Tuning a minibinder against a bacterial haemerythrin

The target was bacteriohaemerythrin from Desulfobacula, a member of a family of iron-binding helical proteins. The site was a helical surface with an aromatic patch in the middle and charged and polar residues around the edges.

The target sequence: MLEKIDWKQDYKIGIEEIDFQHQYFTLLINKLIDDLVEPKDDYYNCRLLEELSQYASFHFISEENRMIRCNYPFIEDHKDLHRNLISQLNDQINYFKMAKSTIEDIISFLTEWFLHHTVEKDHEFGEYFKETNKNVK

The starting design, a 72-residue minibinder: SEEEILEQAEEIADALESDDDEDDDEDDRELRRAAARFLRLLRDQEDVELIRLFYGILASVIDPEAILRLLQ

In silico complex, binder last:
Amino acid sequence: MLEKIDWKQDYKIGIEEIDFQHQYFTLLINKLIDDLVEPKDDYYNCRLLEELSQYASFHFISEENRMIRCNYPFIEDHKDLHRNLISQLNDQINYFKMAKSTIEDIISFLTEWFLHHTVEKDHEFGEYFKETNKNVK
Amino acid sequence: SEEEILEQAEEIADALESDDDEDDDEDDRELRRAAARFLRLLRDQEDVELIRLFYGILASVIDPEAILRLLQ
């Protein structure tokens, strides 16, 4: 059984709008996990998956825009990570719509995908942000 | 009320997709269009609490004064 994502202070990267966006993403994933406990129809699940996909696109653009304004030196690498993550997510959604995967398969993917990206790659940006902004009033 | 929040969501989504005067801000236009697409999906699902929380996100990444003007 997949566990809900429990938002932890350790997941914060130190940029309030990004931290709020990450927390929001866990709420969306946890709504989908609730379906495993109290099953809903496939139409509802497809709607939630579309929400996750569109939110991920919004969130990644928001991160990239912030990285651009901070002159983050690894922005192009980060954009590549985001493109790959979106592509993988859309493939998983298509497989579910074609009945080639289960909702549990997608939840496992989302949990690993989100936590690995936010805990490691976005945290690197958070450390850069603190270094570049420590001299601001 | 819940109906007011759902109606505001559509109005805000429409406003986010409108072209502002800032020709040099392609990245901001892309962000606003992505936000609008997501917000419309939330509206269709009628999850008022998620919409309210998303307004907080929008206020942190898009001009809060522009958003407040749309709500009037």
């Amino acid at each position: 059984m997949l566990e809900k994502i429990d938002w932890k202070q350790d997941y914060k990267i130190g940029i309030e709008e990004i931290d709020f966006q990450h927390q929001y993403f866990t709420l969306l994933i946890n709504k989908l996990i609730d379906d495993l406990v109290e099953p809903k129809d496939d139409y509802y699940n497809c709607r939630l998956l579309e929400e996750l996909s569109q939110y991920a696109s919004f969130h990644f653009i928001s991160e990239e825009n912030r990285m651009i304004r901070c002159n983050y030196p690894f922005i192009e690498d980060h954009k590549d990570l985001h493109r790959n993550l979106i592509s993988q997510l859309n493939d998983q959604i298509n497989y579910f719509k074609m009945a080639k995967s289960t909702i549990e398969d997608i939840i496992s993917f989302l949990t690993e995908w989100f936590l690995h990206h936010t805990v490691e790659k976005d945290h690197e940006f958070g450390e850069y942000f603190k270094e570049t902004n420590k001299n601001v009033k | 009320s819940e109906e007011e929040i759902l109606e505001q969501a559509e109005e805000i989504a429409d406003a986010l997709e409108s072209d502002d005067d800032e020709d040099d801000d392609e990245d901001d236009r892309e962000l606003r269009r992505a936000a609008a697409r997501f917000l419309r999906l939330l509206r269709d699902q009628e999850d008022v609490e998620l919409i309210r929380l998303f307004y907080g996100i929008l206020a942190s990444v898009i001009d809060p004064e522009a958003i407040l003007r749309l709500l009037q």

All structures and effects on binding described here came from computer predictions, and none was measured. At each step a script mutated the template, meaning the best design so far.

At the start, binder helices 2 and 3 covered the target's Tyr24, Tyr55 and Phe58 with residues including Phe38, Phe54 and Ile57. In the loop between those helices, binder Asp47 formed a salt bridge with target Lys31.

The first step, S60M, had a positive predicted effect. Binder Ser60 in helix 3 had only grazed target Glu17, whereas methionine lay against Glu16, Glu17 and Phe20. Its longer, nonpolar side chain probably covered surface that serine could not reach. Met60 entered the template.

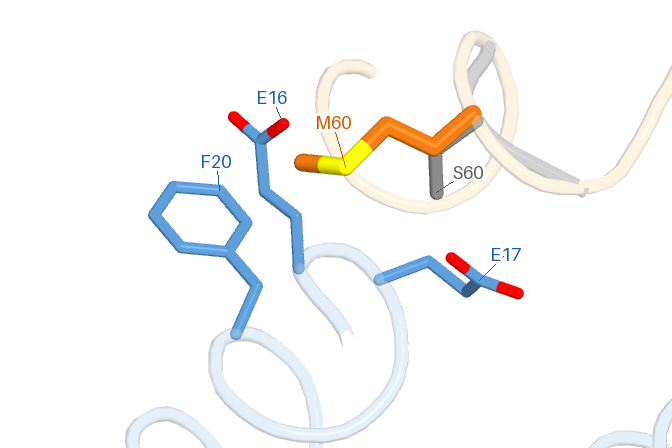
S60M beside target Glu16, Glu17 and Phe20, with the old side chain in gray, the new one in orange and target residues in blue. Here and below, any dashes link polar atoms that lie close in one sampled model; the text follows the consensus of the predictions, so the two can differ.

For E30A/D47E/M60R, the predicted effect was strongly negative. The binder could no longer be placed with confidence, so its new contacts were unknown. The old residues had met target Ile61, Lys31 and the Phe20 patch, respectively, and disturbing any of these could have contributed. The template stayed as it was.

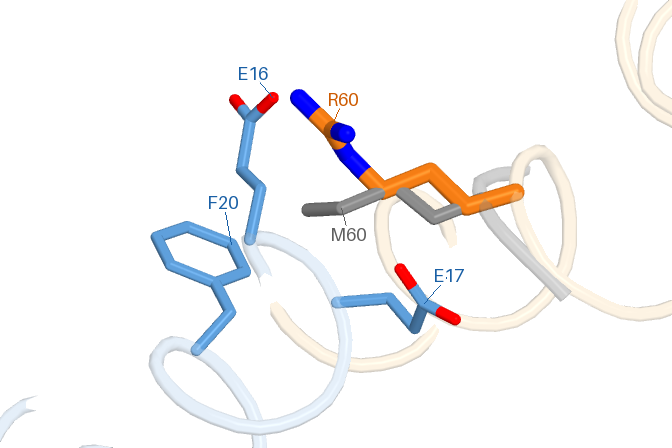
M60R laid onto the earlier pose, near target Glu16, Glu17 and Phe20.

Q45N came out positive in the prediction and was kept. Binder Gln45 in helix 2 had hydrogen-bonded to the backbone of target Arg47 and rested against Glu51. Asparagine formed hydrogen bonds with both residues, suggesting that the shorter side chain positioned its amide better.

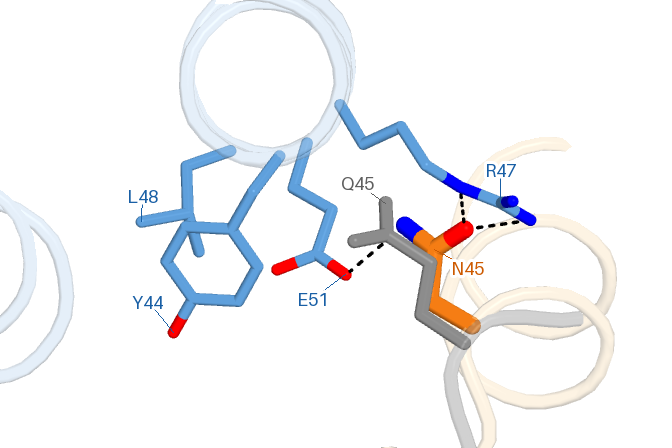
Q45N with target Tyr44, Arg47, Leu48 and Glu51.

Next came I12V/F38Y/L41V, with a positive predicted effect. In binder helix 2, Tyr38 retained the packing of phenylalanine and added a hydrogen bond to target Tyr24. Binder Val41 still met target Glu50 and Glu51 but gave up Gln54, while position 12 in helix 1 made no lasting contact. The added hydroxyl was a plausible explanation, though no mutation was tested alone. All three were carried forward.

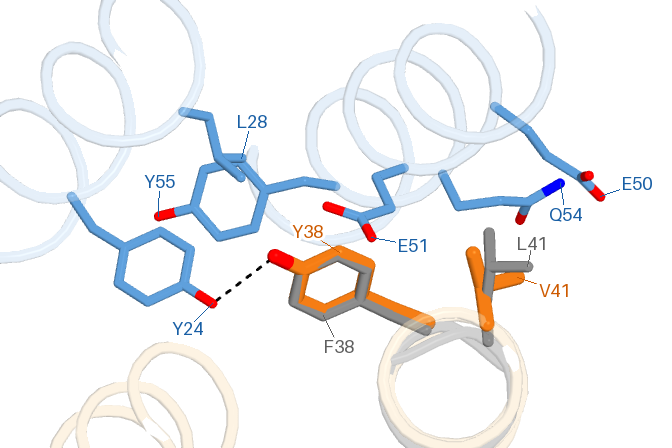
F38Y/L41V among target Tyr24, Glu50, Glu51, Gln54 and Tyr55.

D47N/L53S/I57Y had a large negative effect on predicted binding and was discarded. No reliable arrangement of the complex emerged. The mutations removed the charge paired with target Lys31, shrank a leucine lying on target Tyr24, and put a bulkier residue among the target's aromatic rings. Lost attraction and crowding were both possible causes.

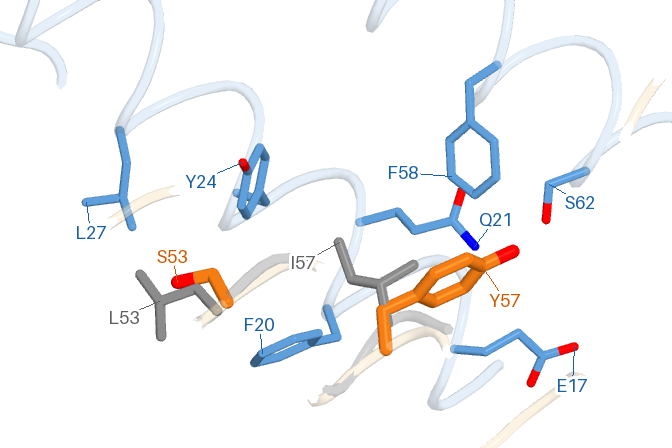
L53S/I57Y laid onto the earlier pose, near target Phe20, Gln21, Tyr24 and Phe58.

D27S was predicted to be neutral and was not kept. This binder position in helix 2 hydrogen-bonded to target Asn65 through its backbone, which serine did too.

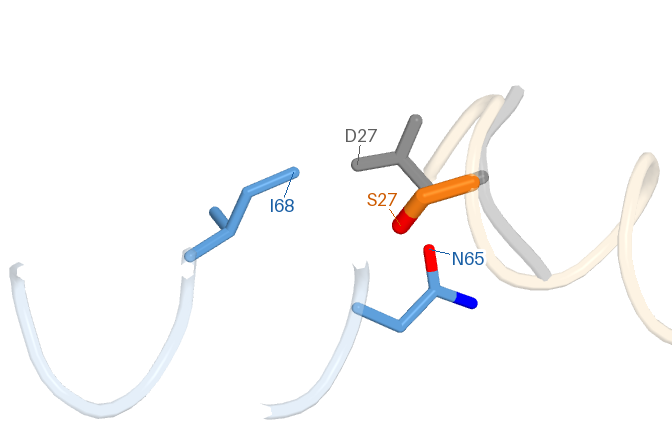
D27S beside target Asn65 and Ile68.

With A34I/M60V, the computed effect was negative, and the template stood. Binder Ile34 in helix 2 added target Ser57 to the existing Phe58 contact, and Val60 still touched target Glu17 and Phe20. Elsewhere, however, binder Arg37 lost its hydrogen bond to target Gln54, Asp47 its bridge to Lys31, and Val61 its contact with Glu17. Either branched side chain may have shifted how the helices sat.

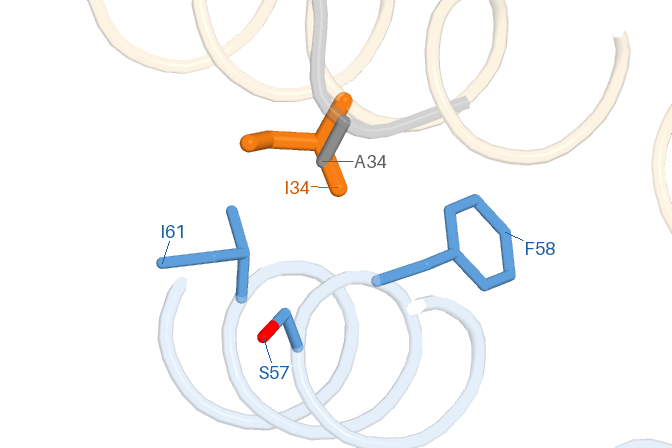
A34I with target Ser57, Phe58 and Ile61.

L53F made little predicted difference and was set aside. In binder helix 3, phenylalanine reached target Leu27 as well as Tyr24, but the binder lost polar links to target Gln54, Lys31 and Tyr24. The gains and losses may have cancelled.

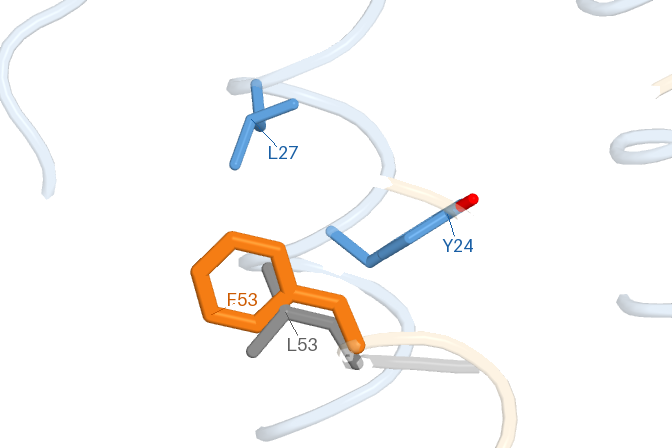
L53F beside target Tyr24 and Leu27.

The prediction for D28E was neutral, so binder Asp28 remained in helix 2. Glutamate gave up a salt bridge to target Arg69 and only brushed Asn65, which suggested that this peripheral bridge contributed little.

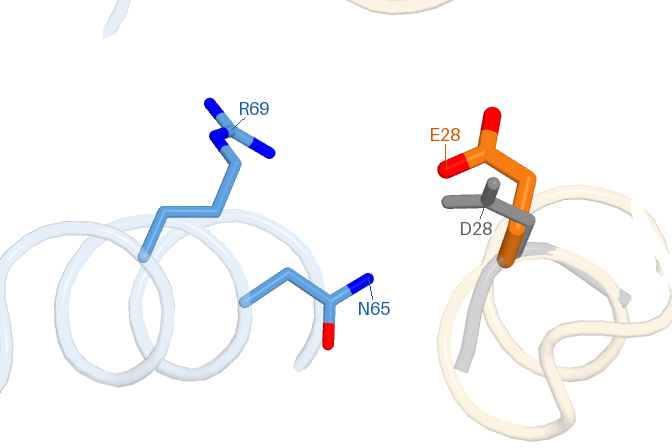
D28E with target Asn65 and Arg69.

E11R/D47R produced a positive predicted effect, and both mutations joined the template. Binder Asp47 had paired with target Lys31 but also sat near the like charge of target Glu51. Arginine instead formed salt bridges with target Asp35 and Glu51, and binder Leu50 gained contact with target Leu27. Turning repulsion into attraction was the likely benefit, although binder Arg11, which had no steady target contact, could have contributed indirectly.

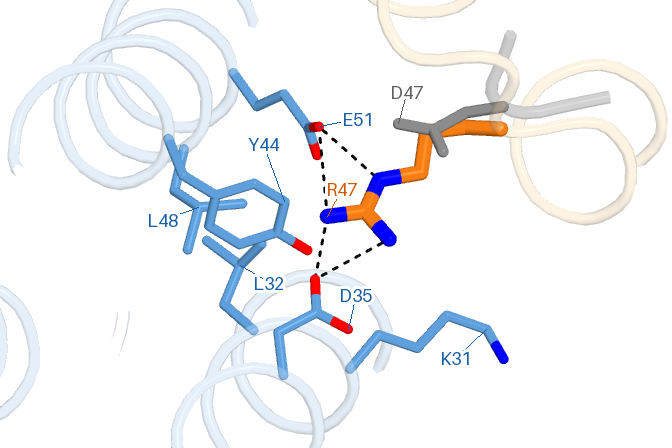
D47R among target Lys31, Asp35, Leu48 and Glu51.

R47I was negative in the prediction and was dropped. Isoleucine in the binder loop leaned on target Lys31 but could make neither salt bridge, and binder Leu50 lost touch with target Leu27 and Lys31. This single mutation supported the idea that the arginine itself mattered.

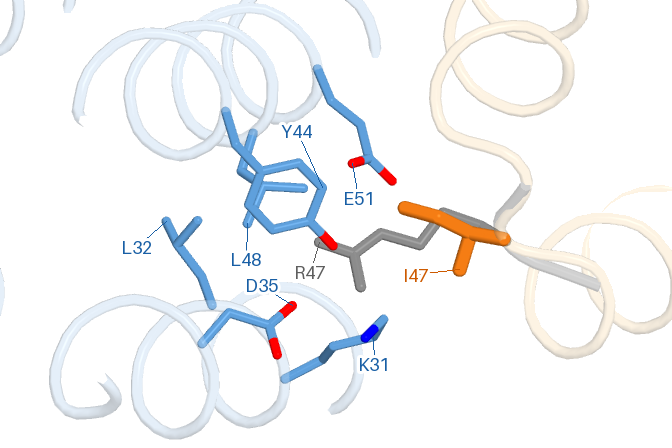
R47I among target Lys31, Asp35, Leu48 and Glu51.

D25Q/R47Y also had a negative predicted effect, leaving the template unchanged. Binder Tyr47 lay against target Lys31, Leu48 and Glu51, but the arginine's bridges were gone, as was the hydrogen bond from binder Asn45 to Glu51. In the binder's earlier loop, Gln25 gave up a bridge to target Arg69. The extra packing apparently did not repay the combined polar losses.

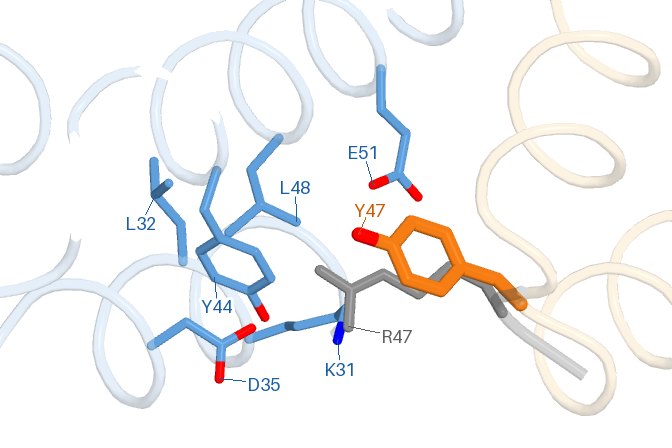
R47Y among target Lys31, Asp35, Leu48 and Glu51.

E30R/D63K left predicted binding about the same and was not adopted. Binder position 30 in helix 2 rested on target Ile61 with either charge, probably through the carbon stem of its side chain. Binder loop position 63 had no lasting target contact before or after. The links from binder Asp28 to target Arg69 and from binder Leu58 to target Phe58 disappeared at no evident cost.

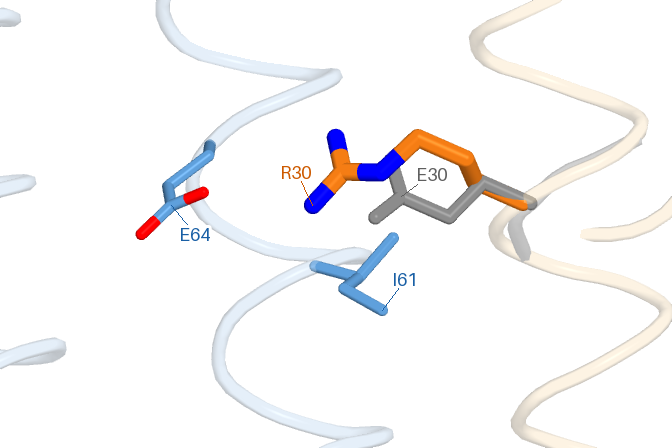
E30R beside target Ile61 and Glu64.

For Q8R/D63K, the computed effect was neutral, and neither was retained. These binder positions, in helix 1 and a loop, did not steadily engage the target, although binder Leu58 again slipped off target Phe58.

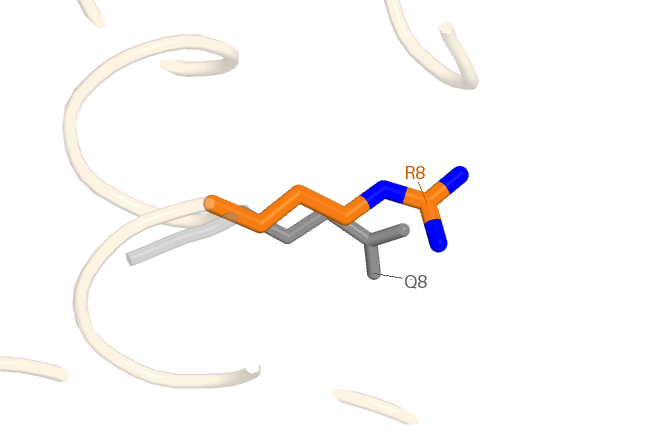
Q8R, with no target residue close enough to draw.

E22P had no appreciable predicted effect and was left out. Neither glutamate nor proline held a target contact, and this binder loop seemed to tolerate the stiffer residue.

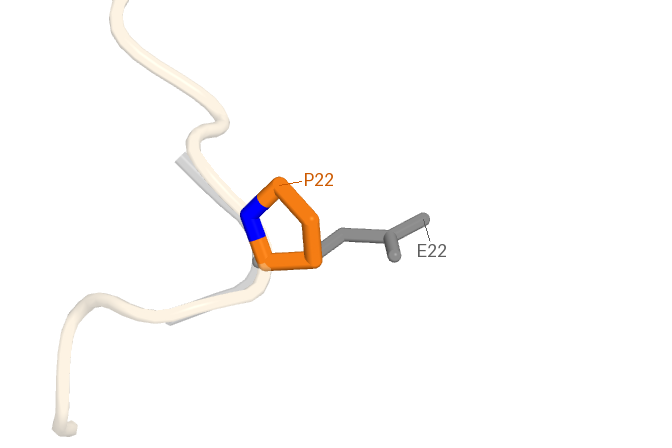
E22P, with no target residue close enough to draw.

G56M came out neutral in the prediction, so glycine stayed in binder helix 3. Methionine settled against target Phe20, which glycine had scarcely reached. The contacts did not explain why this brought no gain.

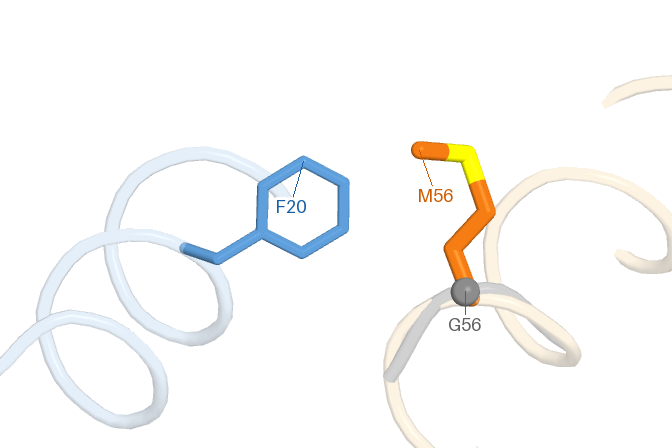
G56M beside target Phe20.

The predicted effect of E49R/V61K was strongly negative, and the pair was rejected. In binder helix 3, Arg49 lost the glutamate's salt bridge to target Lys31, while Lys61 kept valine's contact with target Glu17 and added a bridge. Binder Arg47 now sat near the like charge of target Lys31, and binder Leu50 and Phe54 both lost some packing. The new bridge apparently could not offset these disturbances, though neither mutation could be blamed alone.

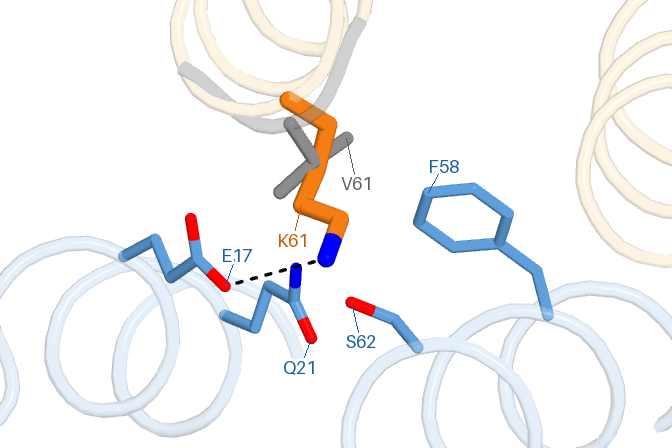
V61K with target Glu17, Gln21, Phe58 and Ser62.

L31V/V41N/E49R gave a large negative predicted effect, with no dependable placement of the binder. It shortened the leucine that had covered target Phe58, Ile61 and Ser62, made binder position 41 polar, and removed the acid paired with target Lys31. E49R had now appeared in two severe setbacks, which made it a suspect, but it was never tested alone.

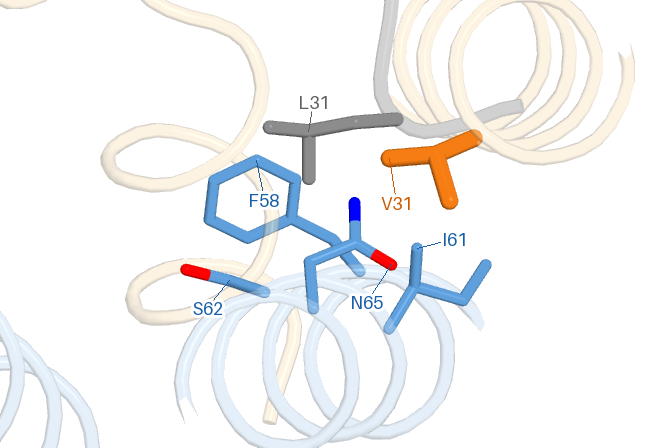
L31V laid onto the earlier pose, near target Phe58, Ile61, Ser62 and Asn65.

The best design was the template from step ten, carrying E11R/I12V/F38Y/L41V/Q45N/D47R/S60M. Its interface was modelled with confidence, and its predicted binding was far better than at the start.

The final sequence: SEEEILEQAERVADALESDDDEDDDEDDRELRRAAARYLRVLRDNERVELIRLFYGILAMVIDPEAILRLLQ

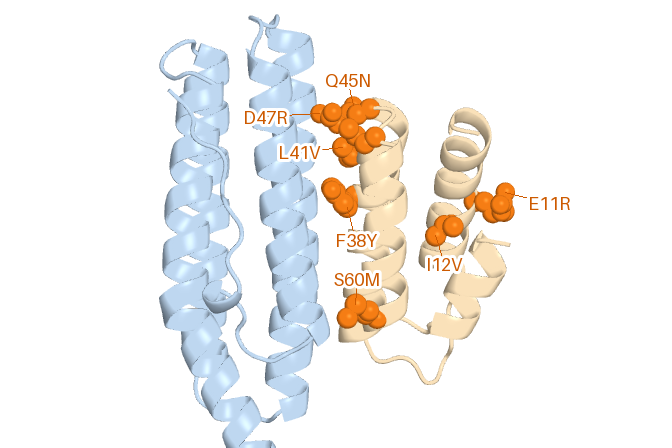
The final complex, with the target in pale blue, the binder in pale orange and side chains that differ from the start as orange spheres.

Overall, the predictions favored a nonpolar binder face over target Phe20, Tyr24, Tyr55 and Phe58, built from Leu31, Ala34, Ala35, Tyr38, Leu50, Leu53, Phe54 and Ile57. Around it, they favored a long nonpolar side chain at binder position 60, a short amide at 45 for target Arg47 and Glu51, and arginine at 47 for target Asp35 and Glu51. More tentatively, they supported a hydrogen-bonding aromatic at binder position 38 and an acid at 49 facing target Lys31.

They disfavored trading the binder's Arg47 for packing alone, as well as combinations that enlarged positions 34 or 57, shortened 31 or 53, or put positive charge at 49, 60 or 61. Extra bulk at 53 or 56 brought no predicted gain, so an added contact was not enough in itself to make a better design.